Shaping a minibinder against a phosphotransferase IIA component

Our target is the lichenan-specific phosphotransferase enzyme IIA component from Holdemania filiformis. The site is mostly helical, with leucine, isoleucine and methionine side chains set among histidines and charged groups.

The target sequence is: MKMNQRDQKEMLNCSLEIIMHAGNARELCMAAVKKAMSNEMDEANAKLQEARVEFTEAHQSQTKLLTENAQAVSAEKVGIIPDILMVHAQDHFNAAYIDIDFSGLIIGLYQEVNALKEEIKELKTK

We start from this 66-residue, three-helix binder: MSYRKEAAIDVGIALKYTGAKDKKQVEKFEKKINKAKSSEDMDDPEYVMALFNEAEKLLEEHKASL

The two are predicted to dock like this:
């Protein structure tokens, strides 16, 4: 059974919202890591937090889709039927989730590396 | 390629084939998208951010047409 035109437009809008927010979150993650590589740790953490905010926006659209599907299925109606654009949006959603987690770990790793570099410099000046 | 640029391109492609209400605006954006796809120099952060913001505006206008 096919979704009506209004539901198809709303699904398109959710998919594009996810793509936009996930894309922005991924860009912010890469920028955050680059700041950490240069020992700009306050800016690195600020950019990672911006990425988390953007991901939260994508997650709201994802939750809307899941809630609408669950409500339809509970009412014995046809649930959401994903198209290729929705699948593409889910790929970007998952990629942004992973990028945020690993960016946090990498920033933490550079904090340790940068601290060790300072310790080595102090030892060399003795 | 910038993830913001990639997202903006996806929006432009999707809206082109949905019969957006402001066809002139979508056609102008498509020309920017095609130029962005064909040039390595179009990864300038300021240009990419402008492209991303235009895609967001088009999406908001499309949402308002429901």
């Amino acid at each position: 059974m096919k979704m009506n035109q209004r539901d198809q437009k709303e699904m398109l809008n959710c998919s594009l919202e996810i793509i936009m927010h996930a894309g922005n979150a991924r860009e912010l993650c890469m920028a955050a890591v680059k700041k950490a590589m240069s020992n700009e740790m306050d800016e690195a953490n600020a950019k990672l937090q911006e990425a988390r905010v953007e991901f939260t926006e994508a997650h709201q659209s994802q939750t809307k889709l899941l809630t609408e599907n669950a409500q339809a299925v509970s009412a014995e109606k046809v649930g959401i039927i994903p198209d290729i654009l929705m699948v593409h949006a889910q790929d970007h959603f998952n990629a942004a989730y992973i990028d945020i987690d690993f960016s946090g770990l990498i920033i933490g790793l550079y904090q340790e590396v940068n601290a060790l570099k300072e310790e080595i410099k102090e030892l060399k000046t003795k | 390629m910038s993830y913001r640029k990639e997202a903006a391109i996806d929006v432009g492609i999707a809206l082109k084939y949905t019969g957006a209400k402001d066809k002139k605006q979508v056609e102008k954006f498509e020309k920017k998208i095609n130029k962005a796809k064909s040039s390595e120099d179009m990864d300038d952060p300021e240009y990419v951010m402008a492209l991303f913001n235009e895609a967001e505006k088009l999406l908001e206008e499309h949402k308002a047409s429901l």

The binding outcomes we will discuss, like the structures behind them, come from a predictive model and have not been measured. Each round tries swaps in the binder on the best design so far, the parent sequence.

We begin with p.Ser2Arg, p.Asp10Asn, p.Phe52Arg and p.Leu66Val. Ser2 hydrogen-bonds to the target's Glu27, Asp10 meets its Ile19 and His88, Phe52 rests on Met20 and Asn24, and Leu66 on Lys9. The variant ranks far worse, with no reliable binding arrangement. Putting a charge against greasy Met20 may be costly, but any of these swaps could contribute.

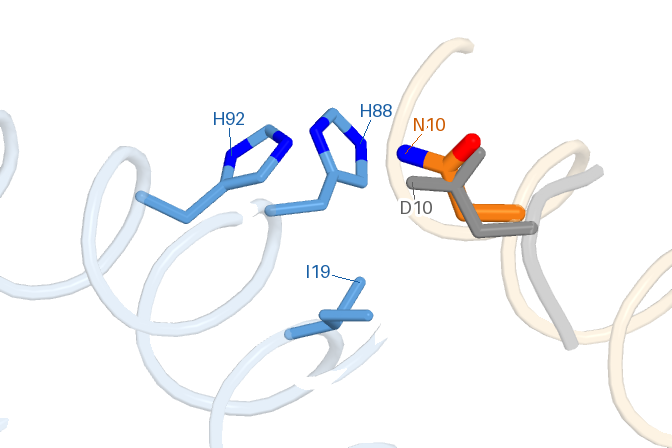
The binder's p.Asp10Asn near Ile19, His88 and His92, with the old side chain gray, the new one orange and target residues blue. In every panel, a dashed line is a polar contact in that particular model; the description keeps to bonds found in a majority of the models.

Next come p.Tyr3Val, p.Arg4Lys, p.Glu6Tyr and p.Val11Ala. On the target, Tyr3 engages Gly23, Arg26 and Glu27, Arg4 engages Asn24 and Glu27, Glu6 grazes His92, and Val11 touches Met20. The set is predicted to impair binding severely. The model cannot place the binder with confidence, perhaps because smaller side chains leave gaps along its first helix.

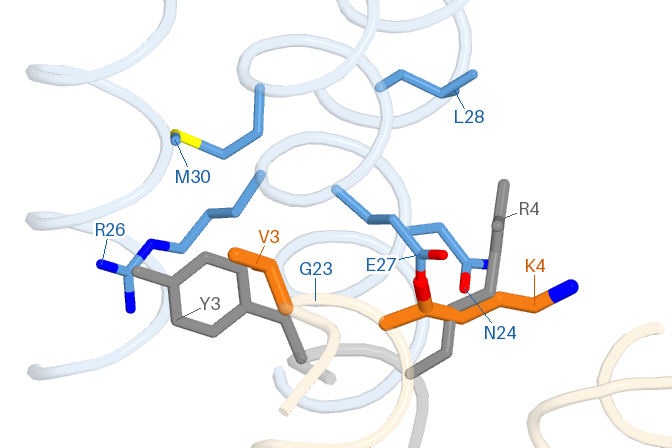
Swaps p.Tyr3Val and p.Arg4Lys beside the target's Gly23, Asn24, Arg26 and Glu27.

Now take p.Ile13Thr, where the isoleucine has no lasting contact with the target. The ranking is essentially unchanged, and we keep the parent sequence. Threonine makes no steady contact either, which probably explains the indifference.

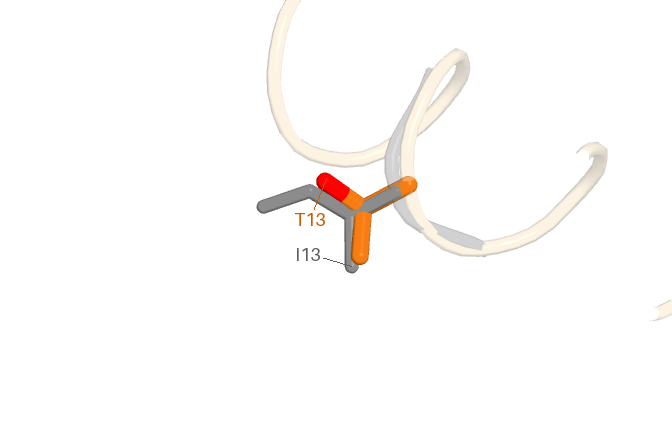
Swap p.Ile13Thr, with no target residue near enough to draw.

The following round combines p.Ser2Leu, p.Arg4Lys, p.Glu56Lys and p.Lys63Glu. Ser2 and Arg4 both reach the target's Glu27, Glu56 brushes its Met20, and Lys63 lies against Asn13 and forms a salt bridge with Glu17. This design underperforms badly in silico. No dependable complex emerges, and facing Glu17 with another acid is one plausible cause.

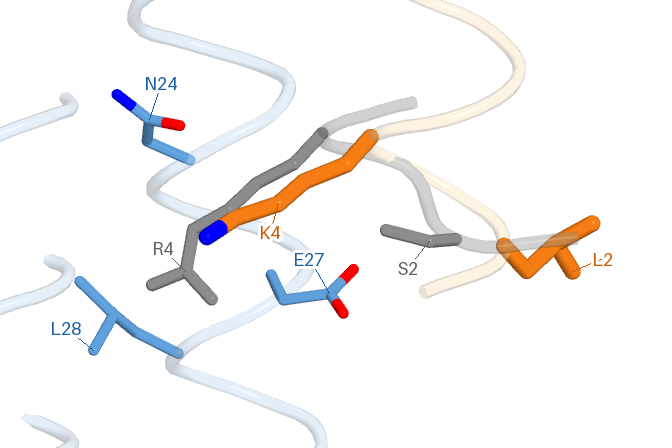
Swaps p.Arg4Lys and p.Ser2Leu near the target's Asn24, Glu27 and Leu28.

Consider p.Lys5Leu, p.Asp10Glu and p.Glu56Lys. Lys5 has no regular partner, Asp10 touches the target's Ile19 and hydrogen-bonds to its His88, and Glu56 skims Met20. The trio is predicted to improve binding and gives us a new parent sequence. Glu10 both bonds to and lies against His88, while Leu5 and Lys56 make little or no contact. Hydrogen bonds to Glu27 from Ser2 and the Arg4 backbone drop out. The longer acid may suit the histidine better, though it is not tested alone.

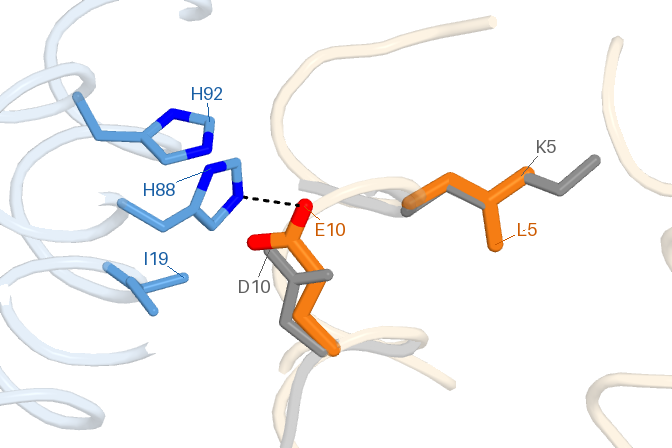
Swaps p.Asp10Glu and p.Lys5Leu, shown with the target's Ile19, His88 and His92.

We turn to p.Ala7Arg, p.Ala14Ser and p.Leu66Thr. Ala7 sits against the target's Ile19 and Met20, Ala14 against Leu16, and Leu66 against Lys9. The result is predicted to bind far worse. There is no trustworthy structure to inspect, but bulky or polar groups probably fit poorly where alanines meet hydrophobic surface.

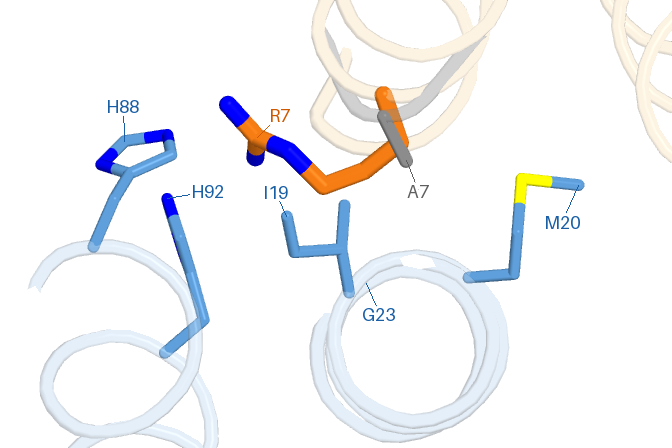
Swap p.Ala7Arg amid the target's Ile19, Met20, Gly23 and His88.

Then we have p.Arg4Ala, p.Lys56Met and p.Leu59Tyr. Arg4 hydrogen-bonds to the target's Asn24 and leans on Glu27, Lys56 hardly reaches Met20, and Leu59 covers Leu16 and Glu17. The ranking is much worse, and the binder's placement becomes uncertain. Stripping away the arginine or crowding in a ring could each be responsible.

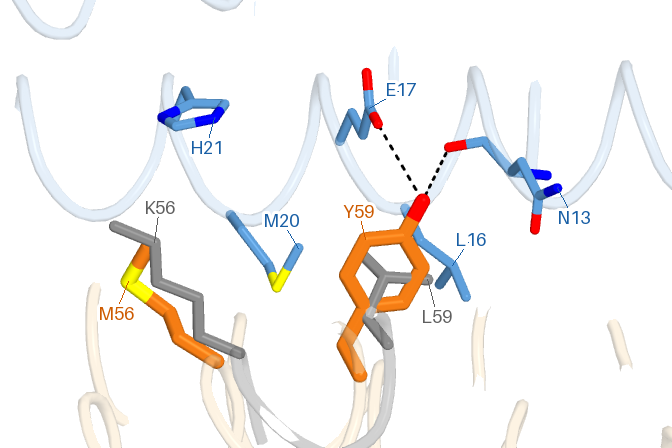
Swaps p.Leu59Tyr and p.Lys56Met facing the target's Leu16, Glu17 and Met20.

With p.Thr18Tyr, we replace a residue that touches the target's Leu12. This variant outperforms the parent sequence in silico and takes its place. Tyrosine keeps Leu12 and extends to Leu85, while the binder's His62 gains a hydrogen bond to the target's Asn13. The ring likely covers hydrophobic surface beyond threonine's reach.

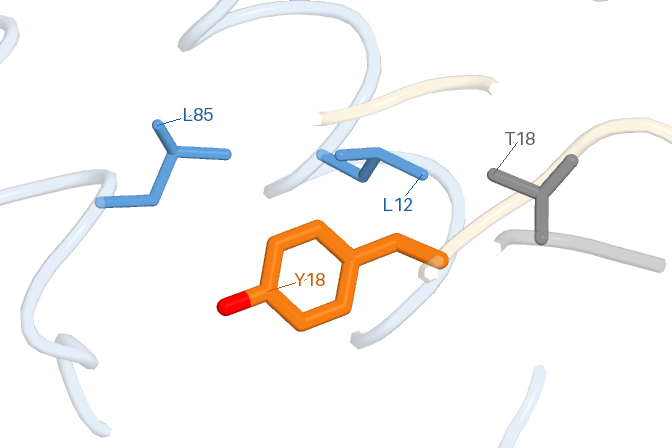
Swap p.Thr18Tyr beside the target's Leu12 and Leu85.

In p.Glu60Asp, the outgoing glutamate lies near the target's Glu17, another negative charge. The design ranks about level and is not retained. The shorter aspartate has no steady contact here, so that repulsion seems to matter little.

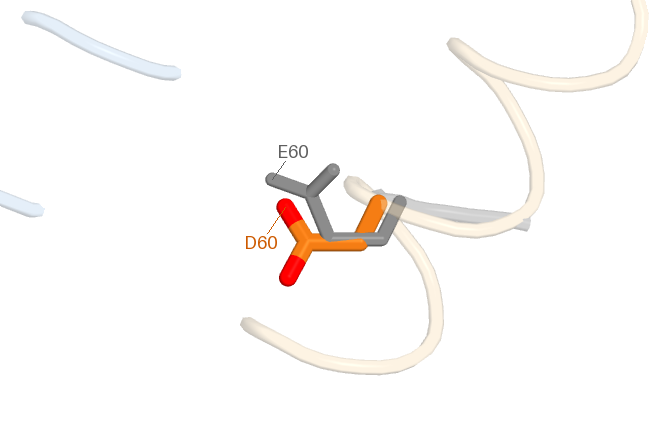
Swap p.Glu60Asp, with no target residue within drawing range.

That swap returns alongside p.Gln25Lys, p.Glu30Val and p.His62Asn. Gln25 and Glu30, in the binder's second helix, lack stable target contacts. Glu60 neighbors the target's Glu17, and His62 hydrogen-bonds to its Asn13. The combination ranks better, and all four swaps carry forward. Asn62 keeps the hydrogen bond, Asp60 this time stays near Glu17, and Lys25 and Val30 gain no partners. These contacts do not explain the gain.

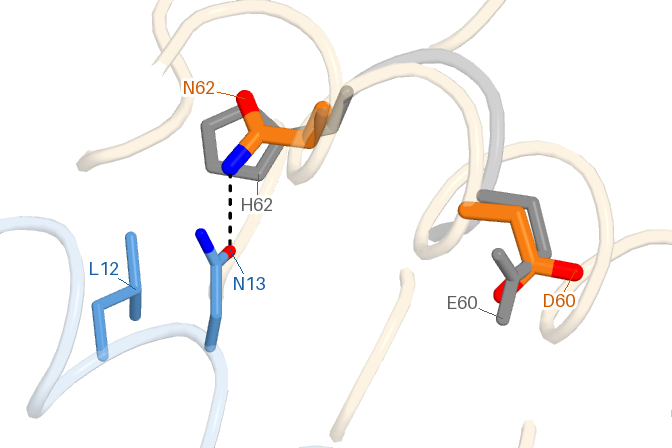
Swaps p.His62Asn and p.Glu60Asp, shown with the target's Leu12 and Asn13.

Now come p.Arg4Gln, p.Val11Phe, p.Phe52Met and p.Lys63Ile. Arg4 and Phe52 both meet the target's Asn24, Phe52 also touches Met20, Val11 nestles against Leu16 and Met20, and Lys63 pairs with Glu17. Predicted binding is far worse, and no convincing complex forms. Losing the salt bridge and reshaping the packing around Met20 are both candidate explanations.

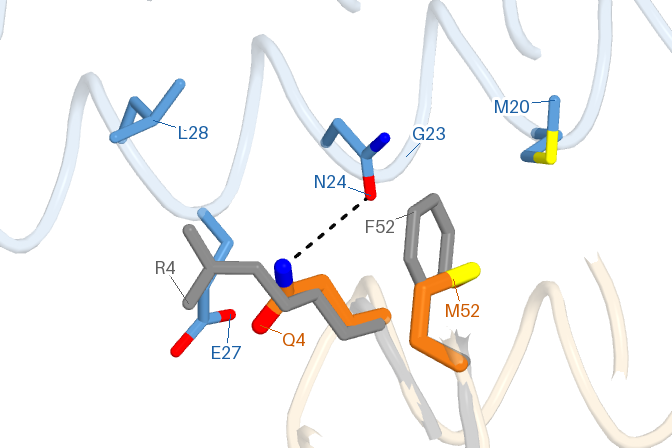
Swaps p.Arg4Gln and p.Phe52Met near the target's Met20, Asn24 and Glu27.

Next, p.Ala50Glu changes a third-helix residue with no consistent target contact. It performs about the same in silico, so the parent sequence stands. Glu50 finds no partner. Elsewhere, the binder's Ala55 touches the target's Met20 and Ser65 makes a backbone hydrogen bond with the target's Lys9, without evident benefit.

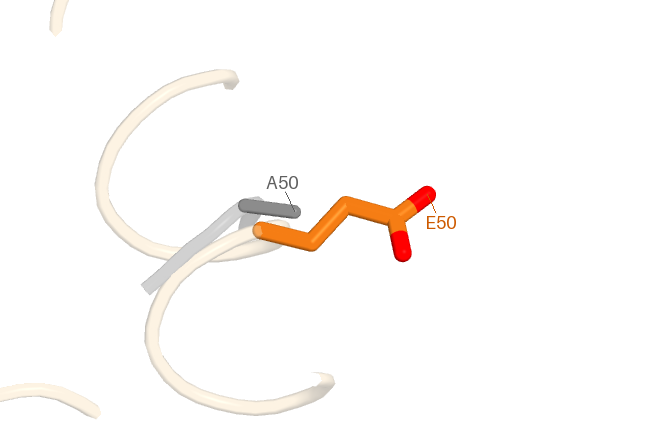
Swap p.Ala50Glu, with no target residue close enough to show.

With p.Ile33Leu, we alter a second-helix residue that does not steadily touch the target. The ranking holds roughly steady, and the swap is left behind. Leucine also stays off the interface, and such similar side chains probably serve the fold equally well.

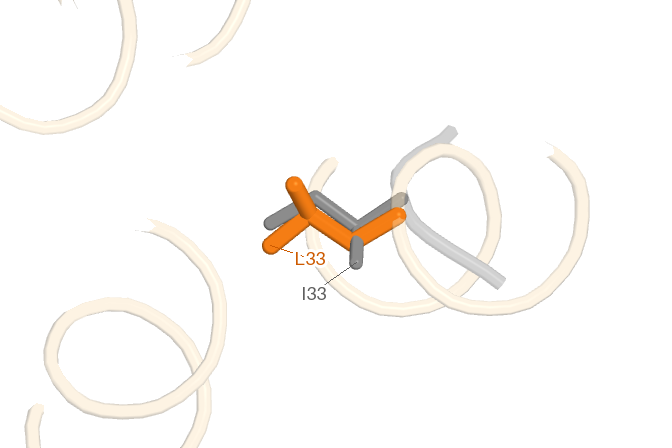
Swap p.Ile33Leu, too far from the target for its residues to appear.

Another round brings p.Glu6Lys, p.Ala7Val, p.Leu59Ile and p.Asn62Arg. Glu6 grazes the target's His92, Ala7 touches Ile19, Leu59 spans Asn13, Leu16 and Glu17, and Asn62 bonds to Asn13. This design ranks worse. Lys6 still just brushes His92, Val7 adds Met20, and Ile59 trades Asn13 and Glu17 for Met20. Arg62 keeps the Asn13 bond, lies on Lys9 and Leu12, and bonds to the Lys9 backbone. However, the binder's Val11 loses Leu16 and Met20, and its Arg4 stops packing against Asn24. The new contacts may come at the expense of a snug central fit.

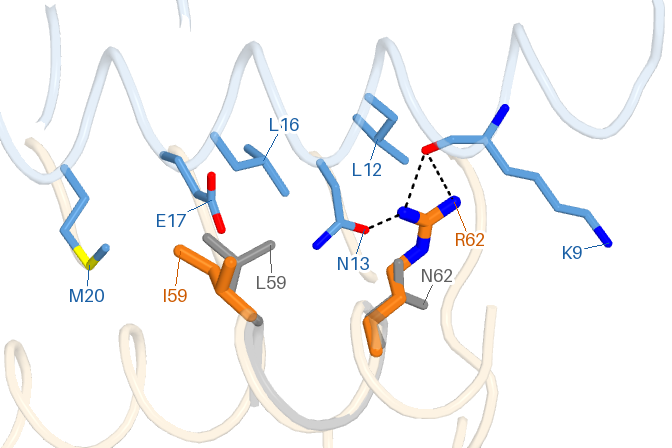
Swaps p.Leu59Ile and p.Asn62Arg along the target's Lys9, Leu12, Asn13, Leu16 and Met20.

We move to p.Ala7Asn, p.Ala20Pro and p.Phe52Asn. Ala7 rests on the target's Ile19, Ala20 only skims Lys9, and Phe52 covers Met20 and Asn24. The variant underperforms by a wide margin in silico. The binder shifts: Asn7 adds Met20 and a hydrogen bond to His92, Asn52 retains only Met20, and Pro20 has no steady partner. Arg4 gains a salt bridge to the target's Glu27 and contact with Met30, and Asp43 makes a backbone bond with the target's Lys34, but Tyr3 loses Gly23 and Arg26. These gains apparently cannot repay the lost aromatic packing.

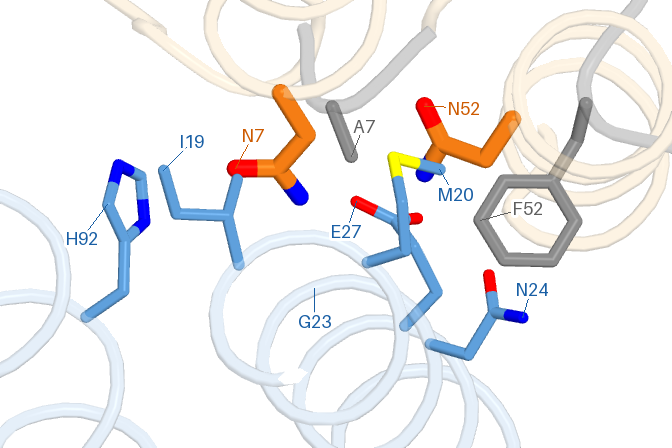
Swaps p.Ala7Asn and p.Phe52Asn around the target's Ile19, Met20, Asn24 and His92.

Now consider p.Gly19Trp, in the loop after the binder's first helix, where glycine scarcely touches the target's Leu12. It is predicted to improve binding and becomes the parent sequence. Tryptophan lies against Lys9 and Leu12, and the binder's Tyr18 picks up Leu85 again. The broad ring probably shields the leucine and the hydrocarbon stem of the lysine, as glycine cannot.

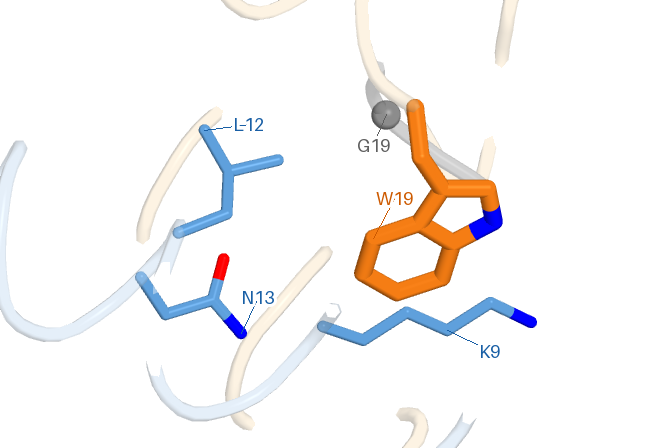
Swap p.Gly19Trp beside the target's Lys9, Leu12 and Asn13.

That design is our best overall, ranking far better than the start, with a confidently predicted interface. It carries p.Lys5Leu, p.Asp10Glu, p.Thr18Tyr, p.Gly19Trp, p.Gln25Lys, p.Glu30Val, p.Glu56Lys, p.Glu60Asp and p.His62Asn.

Its sequence is: MSYRLEAAIEVGIALKYYWAKDKKKVEKFVKKINKAKSSEDMDDPEYVMALFNEAKKLLDENKASL

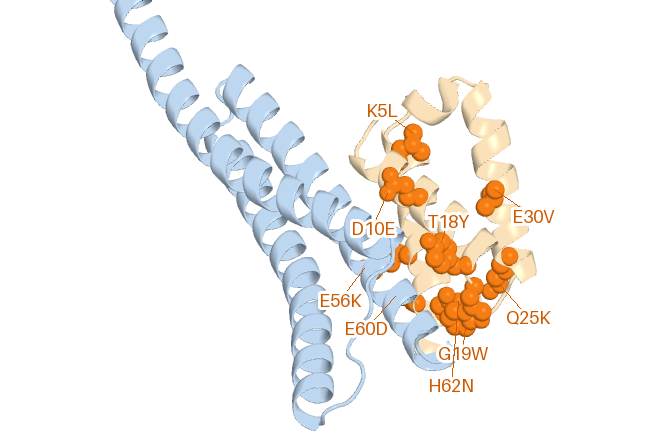
The final complex, with the target pale blue, the binder pale orange and side chains that differ from the start as orange spheres.

So what does this target want? The predictions favor covering its hydrophobic strip with the binder's first and third helices. The clearest evidence, from single swaps, is for large aromatics at binder positions 18 and 19, over the target's Leu12, Leu85 and Lys9. In the middle, the favored designs keep compact Ala7, Val11 and Ala14, together with Leu15, Phe52, Ala55 and Leu59, against the target's Leu16, Ile19 and Met20.

Around that strip, the predictions favor the binder's Tyr3 on the target's Gly23 and Arg26, Arg4 at Asn24 and Glu27, Glu10 bonding to His88 and His92, Asn62 bonding to Asn13, Lys63 pairing with Glu17, and Leu66 against Lys9. They argue against replacing Arg4 or Phe52, enlarging Ala7, or removing the positive charge from Lys63, although those warnings all rest on combined swaps.